# Mutations in a minibinder against a DUF1828 domain-containing protein

Target, a DUF1828 domain-containing protein from Weeksellaceae: MKNILKPFTSIGEFRLNSLISDYSNIFNLIEDEYDNITNWTTYYVEGQDIILFVENKFIVSIKCKELCIYNNINLIKSSTDIFKTMNLNVQFDEEVYIDDFEIQKVYNVDSLGLQCWTNVNNIIVSIII

Starting binder, 63 residues: MSERFREYIALLLFVGRRSRKHARMAEEFLASGPTEEEVKALIAYKLKRMRGLYPEILREWRR

This is the structural model for those sequences.
């Protein structure tokens, strides 16, 4: 299965604003603890590079870390400069300390409805819609 | 102040340790005298902005 990004819509087979129950008979979903601060529940898709964030039974966000295909390019491990070659605006948001030794940078690409997290050299390590 | 309110304040500051931008915002916000509900709402906002990391943040907090 390819993790094809369809902006504002889906990564691979997983669609924004769809019921999480649509996937439970097809995929083995591993449910993390409900969080009463955000009212989100996180689901991991066993055997796949997909994390689903769910609010009120609906998928509200999708994250991938190894494979995210847009315009026949895997965005993961690409430089954020790839978006500039596509004439897309990339807006730096913040630096985030992952732990004492690792900082990641967060960029928004609003025209694709995505957030990307990068290492310090602007190499994309994850994509979130 | 209730125990849950104190916990929300501590969690807001804990989340703020991951980003200088969020730490500064948390300090200014707490100085304004927010309610328990307002603190909870800001925590939720910040966690949703850190979708790349927030489940790990919460797991560390719960330890």
């Amino acid at each position: 299965m390819k993790n094809i990004l369809k902006p504002f819509t889906s990564i691979g087979e997983f669609r924004l604003n769809s019921l999480i129950s649509d996937y439970s008979n097809i995929f083995n979903l591993i449910e993390d603890e409900y969080d009463n601060i955000t009212n989100w529940t996180t689901y991991y898709v066993e055997g796949q590079d997909i994390i689903l964030f769910v609010e009120n039974k609906f998928i509200v966000s999708i994250k991938c870390k190894e494979l995210c295909i847009y315009n026949n390019i895997n965005l993961i491990k690409s430089s954020t400069d790839i978006f500039k070659t596509m004439n897309l605006n990339v807006q730096f948001d913040e630096e985030v300390y992952i732990d004492d030794f690792e900082i990641q940078k967060v960029y928004n690409v609003d025209s694709l409805g995505l957030q990307c997290w990068t290492n310090v050299n602007n190499i994309i390590v994850s994509i979130i819609i | 102040m209730s125990e849950r309110f104190r916990e929300y304040i501590a969690l807001l500051l804990f989340v703020g340790r991951r980003s200088r931008k969020h730490a500064r915002m948390a300090e200014e916000f707490l100085a304004s005298g927010p309610t328990e509900e307002e603190v909870k709402a800001l925590i939720a906002y910040k966690l949703k902005r850190m979708r790349g990391l927030y489940p790990e943040i919460l797991r560390e907090w719960r330890r």

The target site spans several strands and adjoining loops. One side offers an acidic loop (Asp32, Glu33, Asp35) followed by Ile37, Thr38 and Trp40. The other offers a strand running from Asp93 to Asp99, near Trp117. The binder meets this surface with four helices and connecting loops.

All structures and binding outcomes here are computed, and none has been checked by experiment. Each mutant is compared with the baseline, the best design up to that point. Mutations always refer to the binder.

## Y8K, L11H and I43L

Binder Tyr8 and Ile43 rest against target Ile37, which Leu11 only grazes. Predicted binding is greatly reduced, and the mutant cannot be placed reliably. Polar replacements may weaken the nonpolar cover around target Ile37, though no single mutation can be blamed.

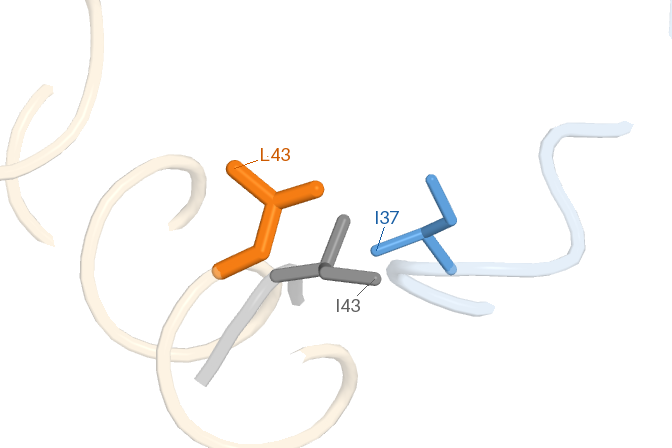
I43L beside target Ile37, with the old side chain gray, the new one orange and target residues blue. Throughout, dashed lines are the polar contacts of just the one model drawn; the text follows the consensus of the predictions, so the two can differ.

## H22R and R49K

Binder His22 hydrogen-bonds to target Glu94, while Arg49 forms a salt bridge with target Asp93 and a backbone hydrogen bond to target Gln115. Predicted binding is essentially unchanged, and the baseline stays. Lys49 preserves the old contacts, and Arg22 pairs with target Asp93 and Glu94. This acidic patch appears to accept either basic side chain.

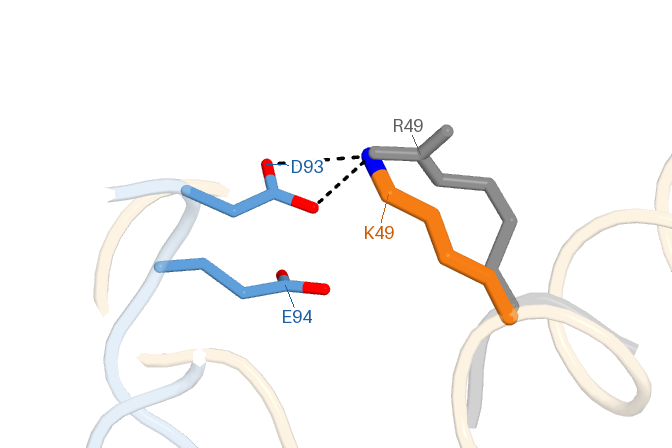
R49K with target Asp93 and Glu94.

## G52W and R62H

The backbone of binder Gly52 hydrogen-bonds to target Lys63, and Arg62 pairs with target Glu33. The predicted effect is strongly negative. Trp52 reaches target Trp117 but loses the backbone bond, and His62 makes no lasting contact. The loop may need glycine's conformational freedom, and the lost charge pair may add to the cost.

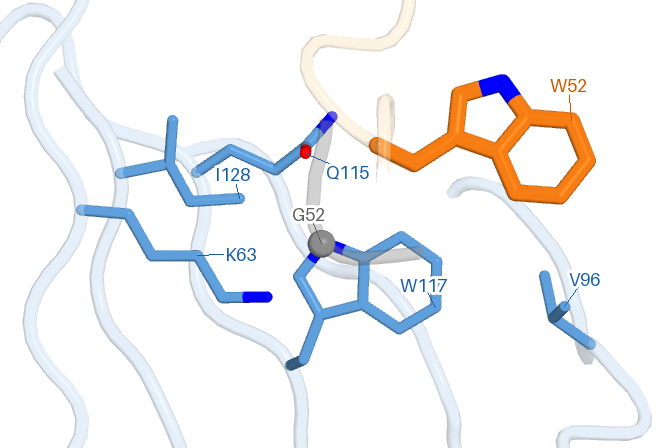
G52W with target Lys63, Val96, Gln115, Trp117 and Ile128.

## G16A, I43V and K46S

Of these binder residues, only Ile43 steadily touches the target, at Ile37. Predicted binding stays about level, so the mutations are not kept. Val43 maintains the contact, suggesting that a smaller branched side chain suffices. Elsewhere, binder Tyr54 gains hydrogen bonds to target Asp35 and Thr38, while Arg49 and Met50 lose their contacts with target Gln115 and Trp117, respectively.

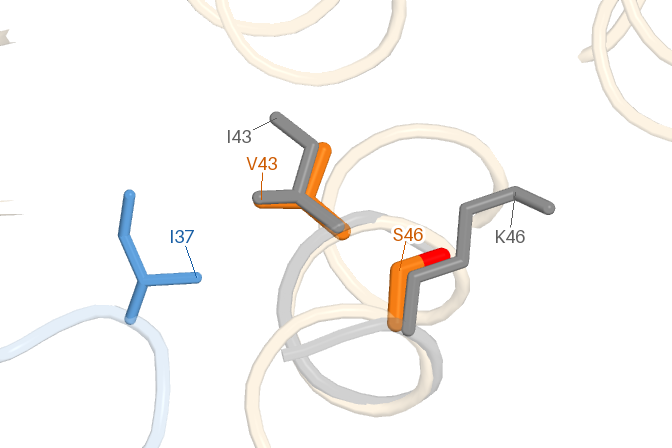
I43V and K46S with target Ile37.

## Y8W, R18Q and R59K

Binder Tyr8 covers target Ile37, and Arg18 hydrogen-bonds to the backbone of target Tyr97 and Ile98. Arg59 pairs with target Asp32 and hydrogen-bonds to target Tyr44. Predicted binding falls sharply. Trp8 still meets target Ile37, although binder Lys40 no longer does. Gln18 keeps only the backbone-to-backbone bond, and Lys59 only the salt bridge. Lysine's narrower hydrogen-bonding reach is one possible cause.

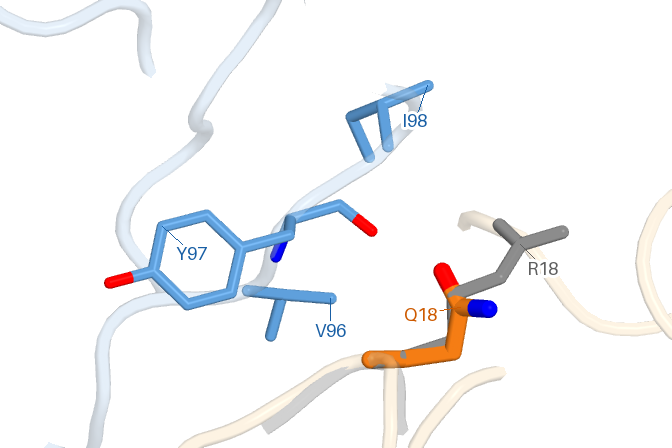
R18Q with target Val96, Tyr97 and Ile98.

## A44R, L47Y and R62Y

Binder Ala44 and Leu47 lie against target Ile37 and Thr38, respectively, and Arg62 pairs with target Glu33. The predicted effect is severely negative, with no dependable binding geometry. Larger side chains at binder positions 44 and 47 may crowd the target loop, and Tyr62 cannot form a salt bridge.

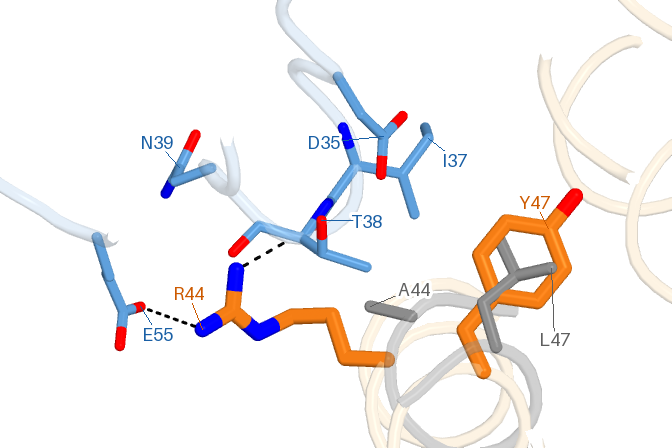
A44R and L47Y with target Asp35, Ile37, Thr38, Asn39 and Glu55.

## S19D and M50V

Binder Ser19 hydrogen-bonds to target Glu94, and Met50 leans on target Trp117. Predicted binding is much reduced. Val50 retains its contact, but Asp19 puts a negative charge beside target Glu94. Repulsion is a likely contributor, since binder Lys21 and His22 also lose their bonds to target Asp93 and Glu94.

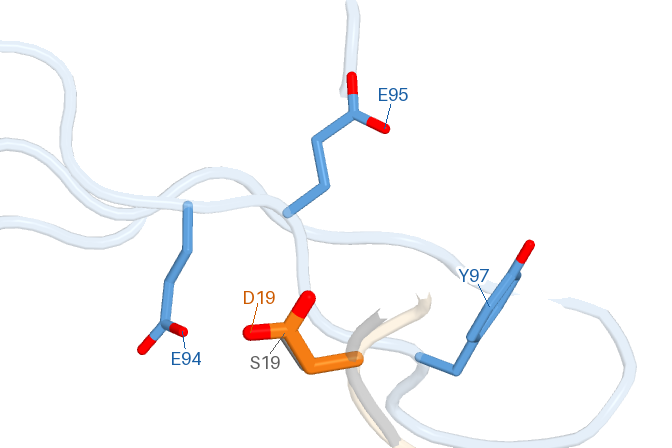
S19D with target Glu94, Glu95 and Tyr97.

## L11R and R18Y

Binder Leu11 brushes target Ile37, and Arg18 bonds to the backbone of target Tyr97 and Ile98. Predicted binding is greatly improved, and this mutant becomes the baseline. Arg11 lies along target Ile37 and forms a salt bridge with target Asp35. Tyr18 retains only the backbone-to-backbone bond to target Tyr97, while binder Lys46 now pairs with target Glu94. Arg11 is the likelier source of the gain, as its long stem and charged tip suit a nonpolar residue beside an acid, but it is not tested alone.

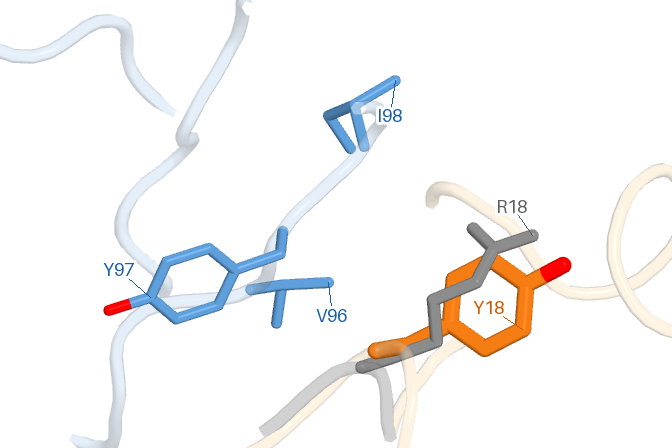
R18Y with target Val96, Tyr97 and Ile98.

## R20Y, L53I and R59Y

Binder Arg20 contacts target Tyr97, Leu53 sits against target Ile98 and Trp117, and Arg59 bonds to target Asp32 and Tyr44. The mutant shows a large drop in predicted binding. Ile53 keeps its contacts and adds target Val96, but Tyr20 disengages and Tyr59 shifts to target Asp35. Removing arginines from this acidic interface probably outweighs the added packing.

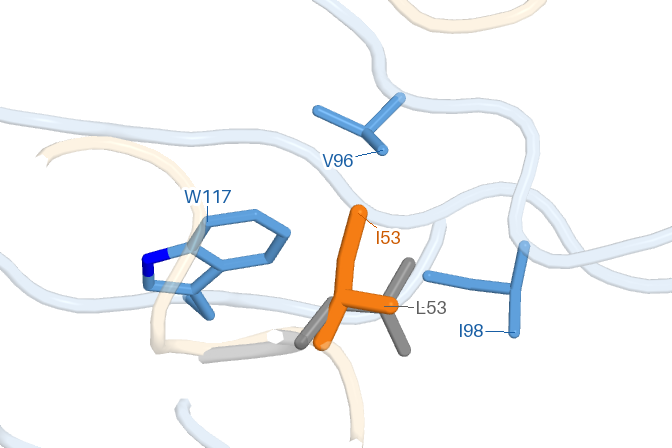
L53I with target Val96, Ile98 and Trp117.

## Y8N, R11P and A44K

Binder Tyr8, Arg11 and Ala44 surround target Ile37; Arg11 also pairs with target Asp35, and Ala44 touches target Thr38. The predicted effect is strongly negative, and no convincing complex emerges. Proline may distort the binder's first helix as well as removing the salt bridge, while the other mutations alter the same nonpolar pocket.

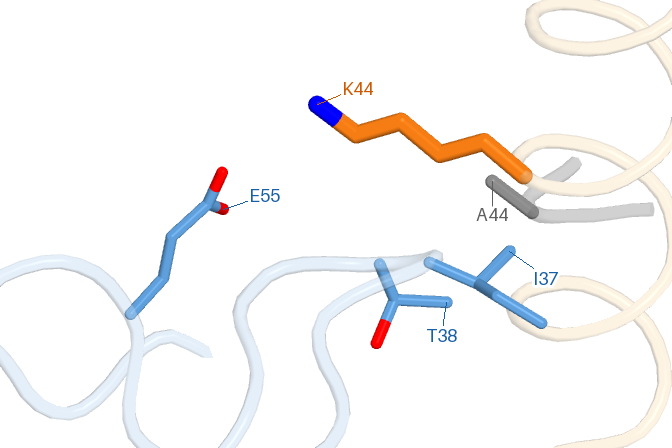
A44K with target Ile37, Thr38 and Glu55.

## Y18P and R59W

Binder Tyr18 shares a backbone hydrogen bond with target Tyr97, and Arg59 engages target Asp32 and Tyr44. Predicted binding is greatly reduced, leaving the binder's position uncertain. Proline lacks an amide hydrogen and restricts the backbone, which could disrupt the strand contact. Tryptophan cannot replace the charge pair.

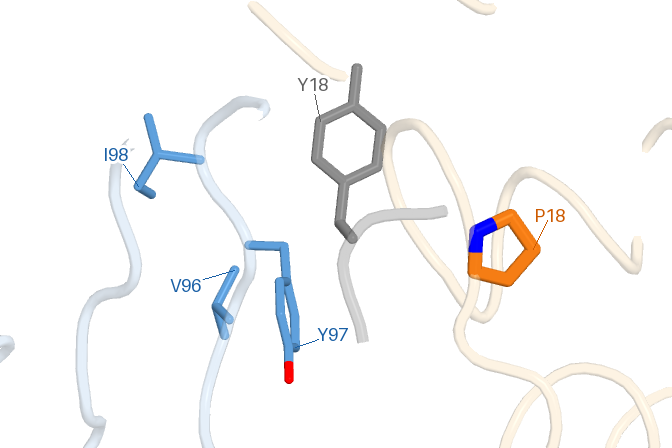
Y18P, laid onto the baseline's pose, with target Val96, Tyr97 and Ile98.

## R11K and R62I

Binder Arg11 contacts target Asp35 and Ile37. Arg62 pairs with target Asp32 and Glu33 and bonds to the latter's backbone. The predicted effect is negative. Lys11 still touches target Ile37 but forms no salt bridge, and Ile62 only skims target Glu33. Both mutations loosen the hold on the acidic loop, and positive charge alone seems insufficient at binder position 11.

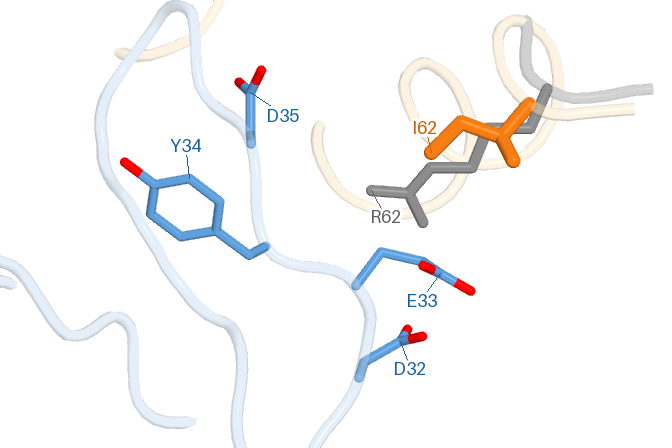
R62I with target Asp32, Glu33, Tyr34 and Asp35.

## A44K and K48R

Binder Ala44 fits against target Ile37 and Thr38. Lys48 lies across target Thr38 and Trp40, bonds to the Thr38 backbone and pairs with target Glu55. Predicted binding is reduced. Arg48 keeps the polar contacts but no longer rests on target Thr38, and Lys44 makes only glancing contact. A poorer fit against the loop is the probable cause.

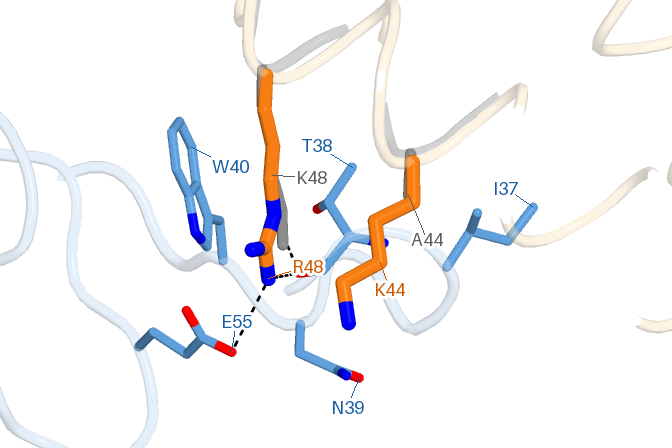
K48R and A44K with target Ile37, Thr38, Asn39, Trp40 and Glu55.

## M50Q and Y54N

Binder Met50 touches target Val96 and Trp117. Tyr54 nestles against target Thr38, Trp40 and Phe53 and hydrogen-bonds to Thr38. Predicted binding declines steeply, with no trustworthy model of the complex. Both replacements put polar amides against largely nonpolar surfaces, probably sacrificing central packing.

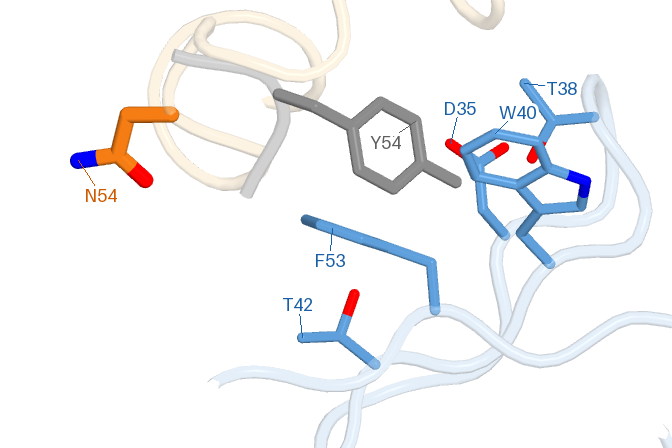
Y54N with target Asp35, Thr38, Trp40, Thr42 and Phe53.

## Y18R, F29L and K46S

Binder Tyr18 bonds through its backbone to target Tyr97, Phe29 has no persistent target contact, and Lys46 pairs with target Glu94. The predicted effect is positive, and this mutant becomes the baseline, retaining Arg11. The restored Arg18 regains its additional hydrogen bonds to the backbone of target Tyr97 and Ile98. Leu29 and Ser46 stay clear of the target, and binder His22 bonds to target Glu94 again. The recovered bonds may outweigh the lost salt bridge, though the individual contributions are unresolved.

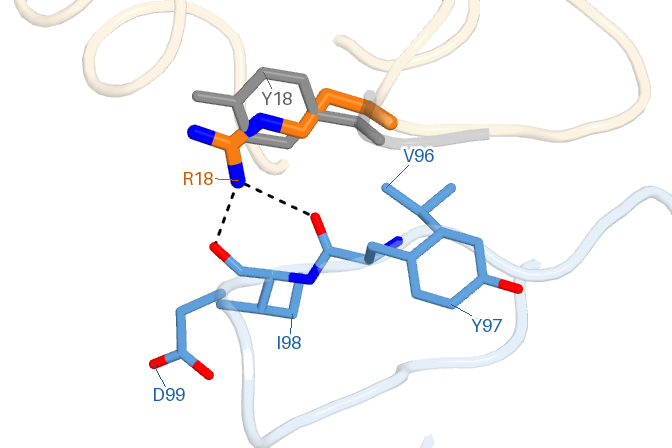
Y18R with target Val96, Tyr97, Ile98 and Asp99.

## R11W and K48L

Binder Arg11 and Lys48 pair with target Asp35 and Glu55, respectively, while lying against neighboring residues. Predicted binding is far weaker. Trp11 still covers target Ile37, and Leu48 covers target Thr38 and Trp40, but the salt bridges and the bond to the Thr38 backbone disappear. Nonpolar contact apparently cannot compensate.

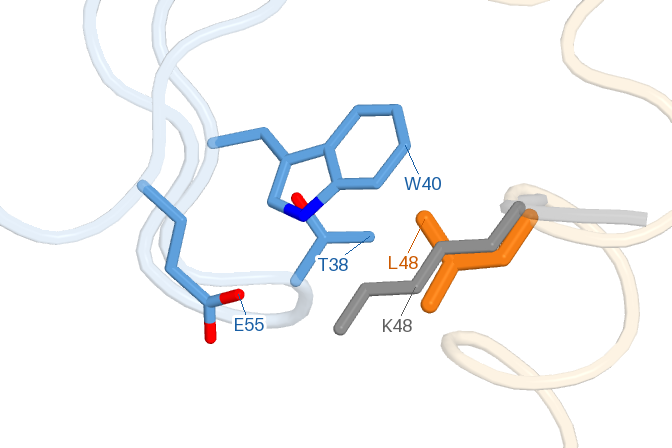
K48L with target Thr38, Trp40 and Glu55.

## S19W, R51W and L53V

Binder Ser19 bonds to target Glu94. Arg51 lies against target Trp40 and Ile128 and bonds to target Ser61, while Leu53 meets target Ile98 and Trp117. The predicted effect is heavily negative, and no reliable placement is found. The bulky tryptophans may clash where Ser19 and Arg51 supplied hydrogen bonds.

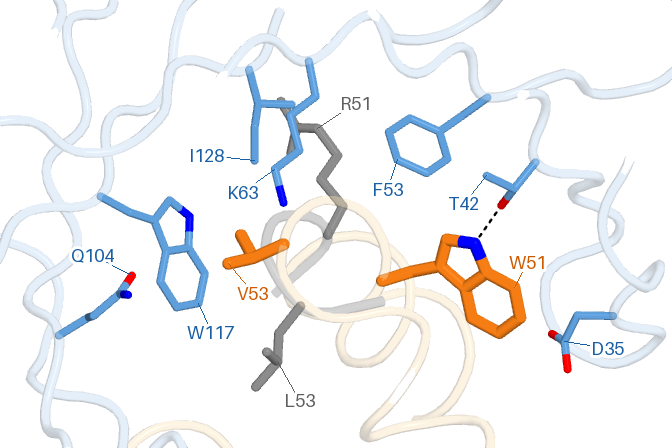
R51W and L53V with target residues including Phe53, Lys63, Trp117 and Ile128.

## L47F, L53V and R62L

Binder Leu47 touches target Thr38, Leu53 touches target Ile98 and Trp117, and Arg62 pairs with target Glu33. Predicted binding is reduced. Val53 keeps its partners, but Phe47 scarcely meets target Thr38, and Leu62 contacts target Glu33 without a salt bridge. Looser packing and the missing charge could both contribute.

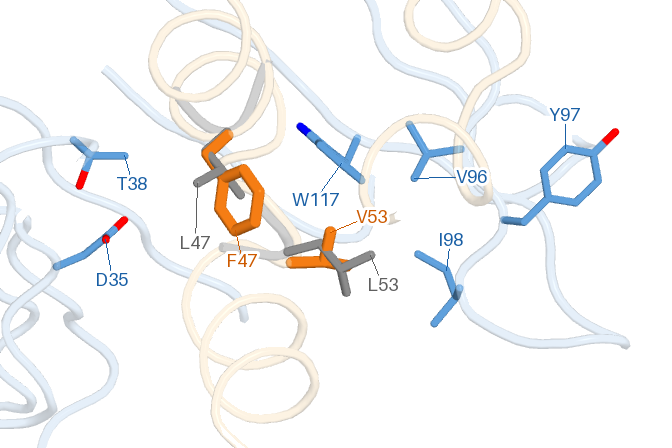
L53V and L47F with target Asp35, Thr38, Val96, Tyr97, Ile98 and Trp117.

## Final design and interface preferences

The best design carries L11R, F29L and K46S: MSERFREYIARLLFVGRRSRKHARMAEELLASGPTEEEVKALIAYSLKRMRGLYPEILREWRR

Its interface is modelled with confidence, and predicted binding is greatly improved over the start. Arg11 is the only changed residue that steadily touches the target.

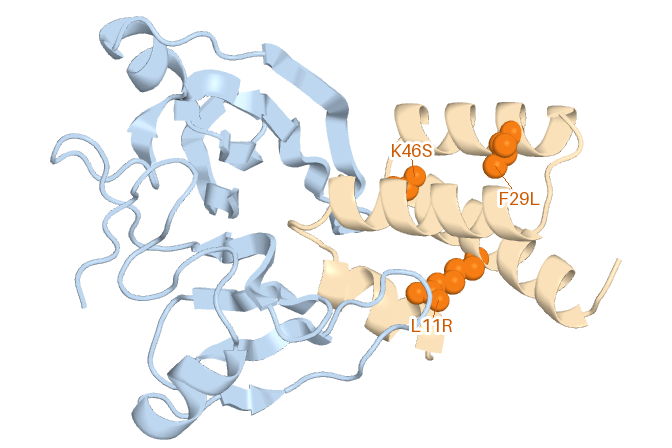
The final complex, with the target pale blue, the binder pale orange and side chains that differ from the start as orange spheres.

Because every mutant combines mutations, preferences at single positions are inferences. The predictions favor long basic side chains facing the target's acids: binder Arg11 at Asp35, Arg59 at Asp32, Arg62 at Glu33 and Lys48 at Glu55. Either arginine or lysine appears to serve at binder position 49, opposite target Asp93. Along that target strand, they favor binder Arg18 bonding to the backbone and a small, neutral Ser19 beside target Glu94.

The favored core surrounds target Ile37 and Thr38 with binder Tyr8, a small Ala44, Leu47, and isoleucine or valine at position 43. Binder Arg51 and Tyr54 cover target Trp40, Met50 and Leu53 cover target Trp117, and Gly52 preserves the backbone bond to target Lys63. The predictions argue against negative charge near target Glu94, proline at binder positions 11 and 18, added bulk at 44, 47 and 52, and trading salt bridges for nonpolar contact alone.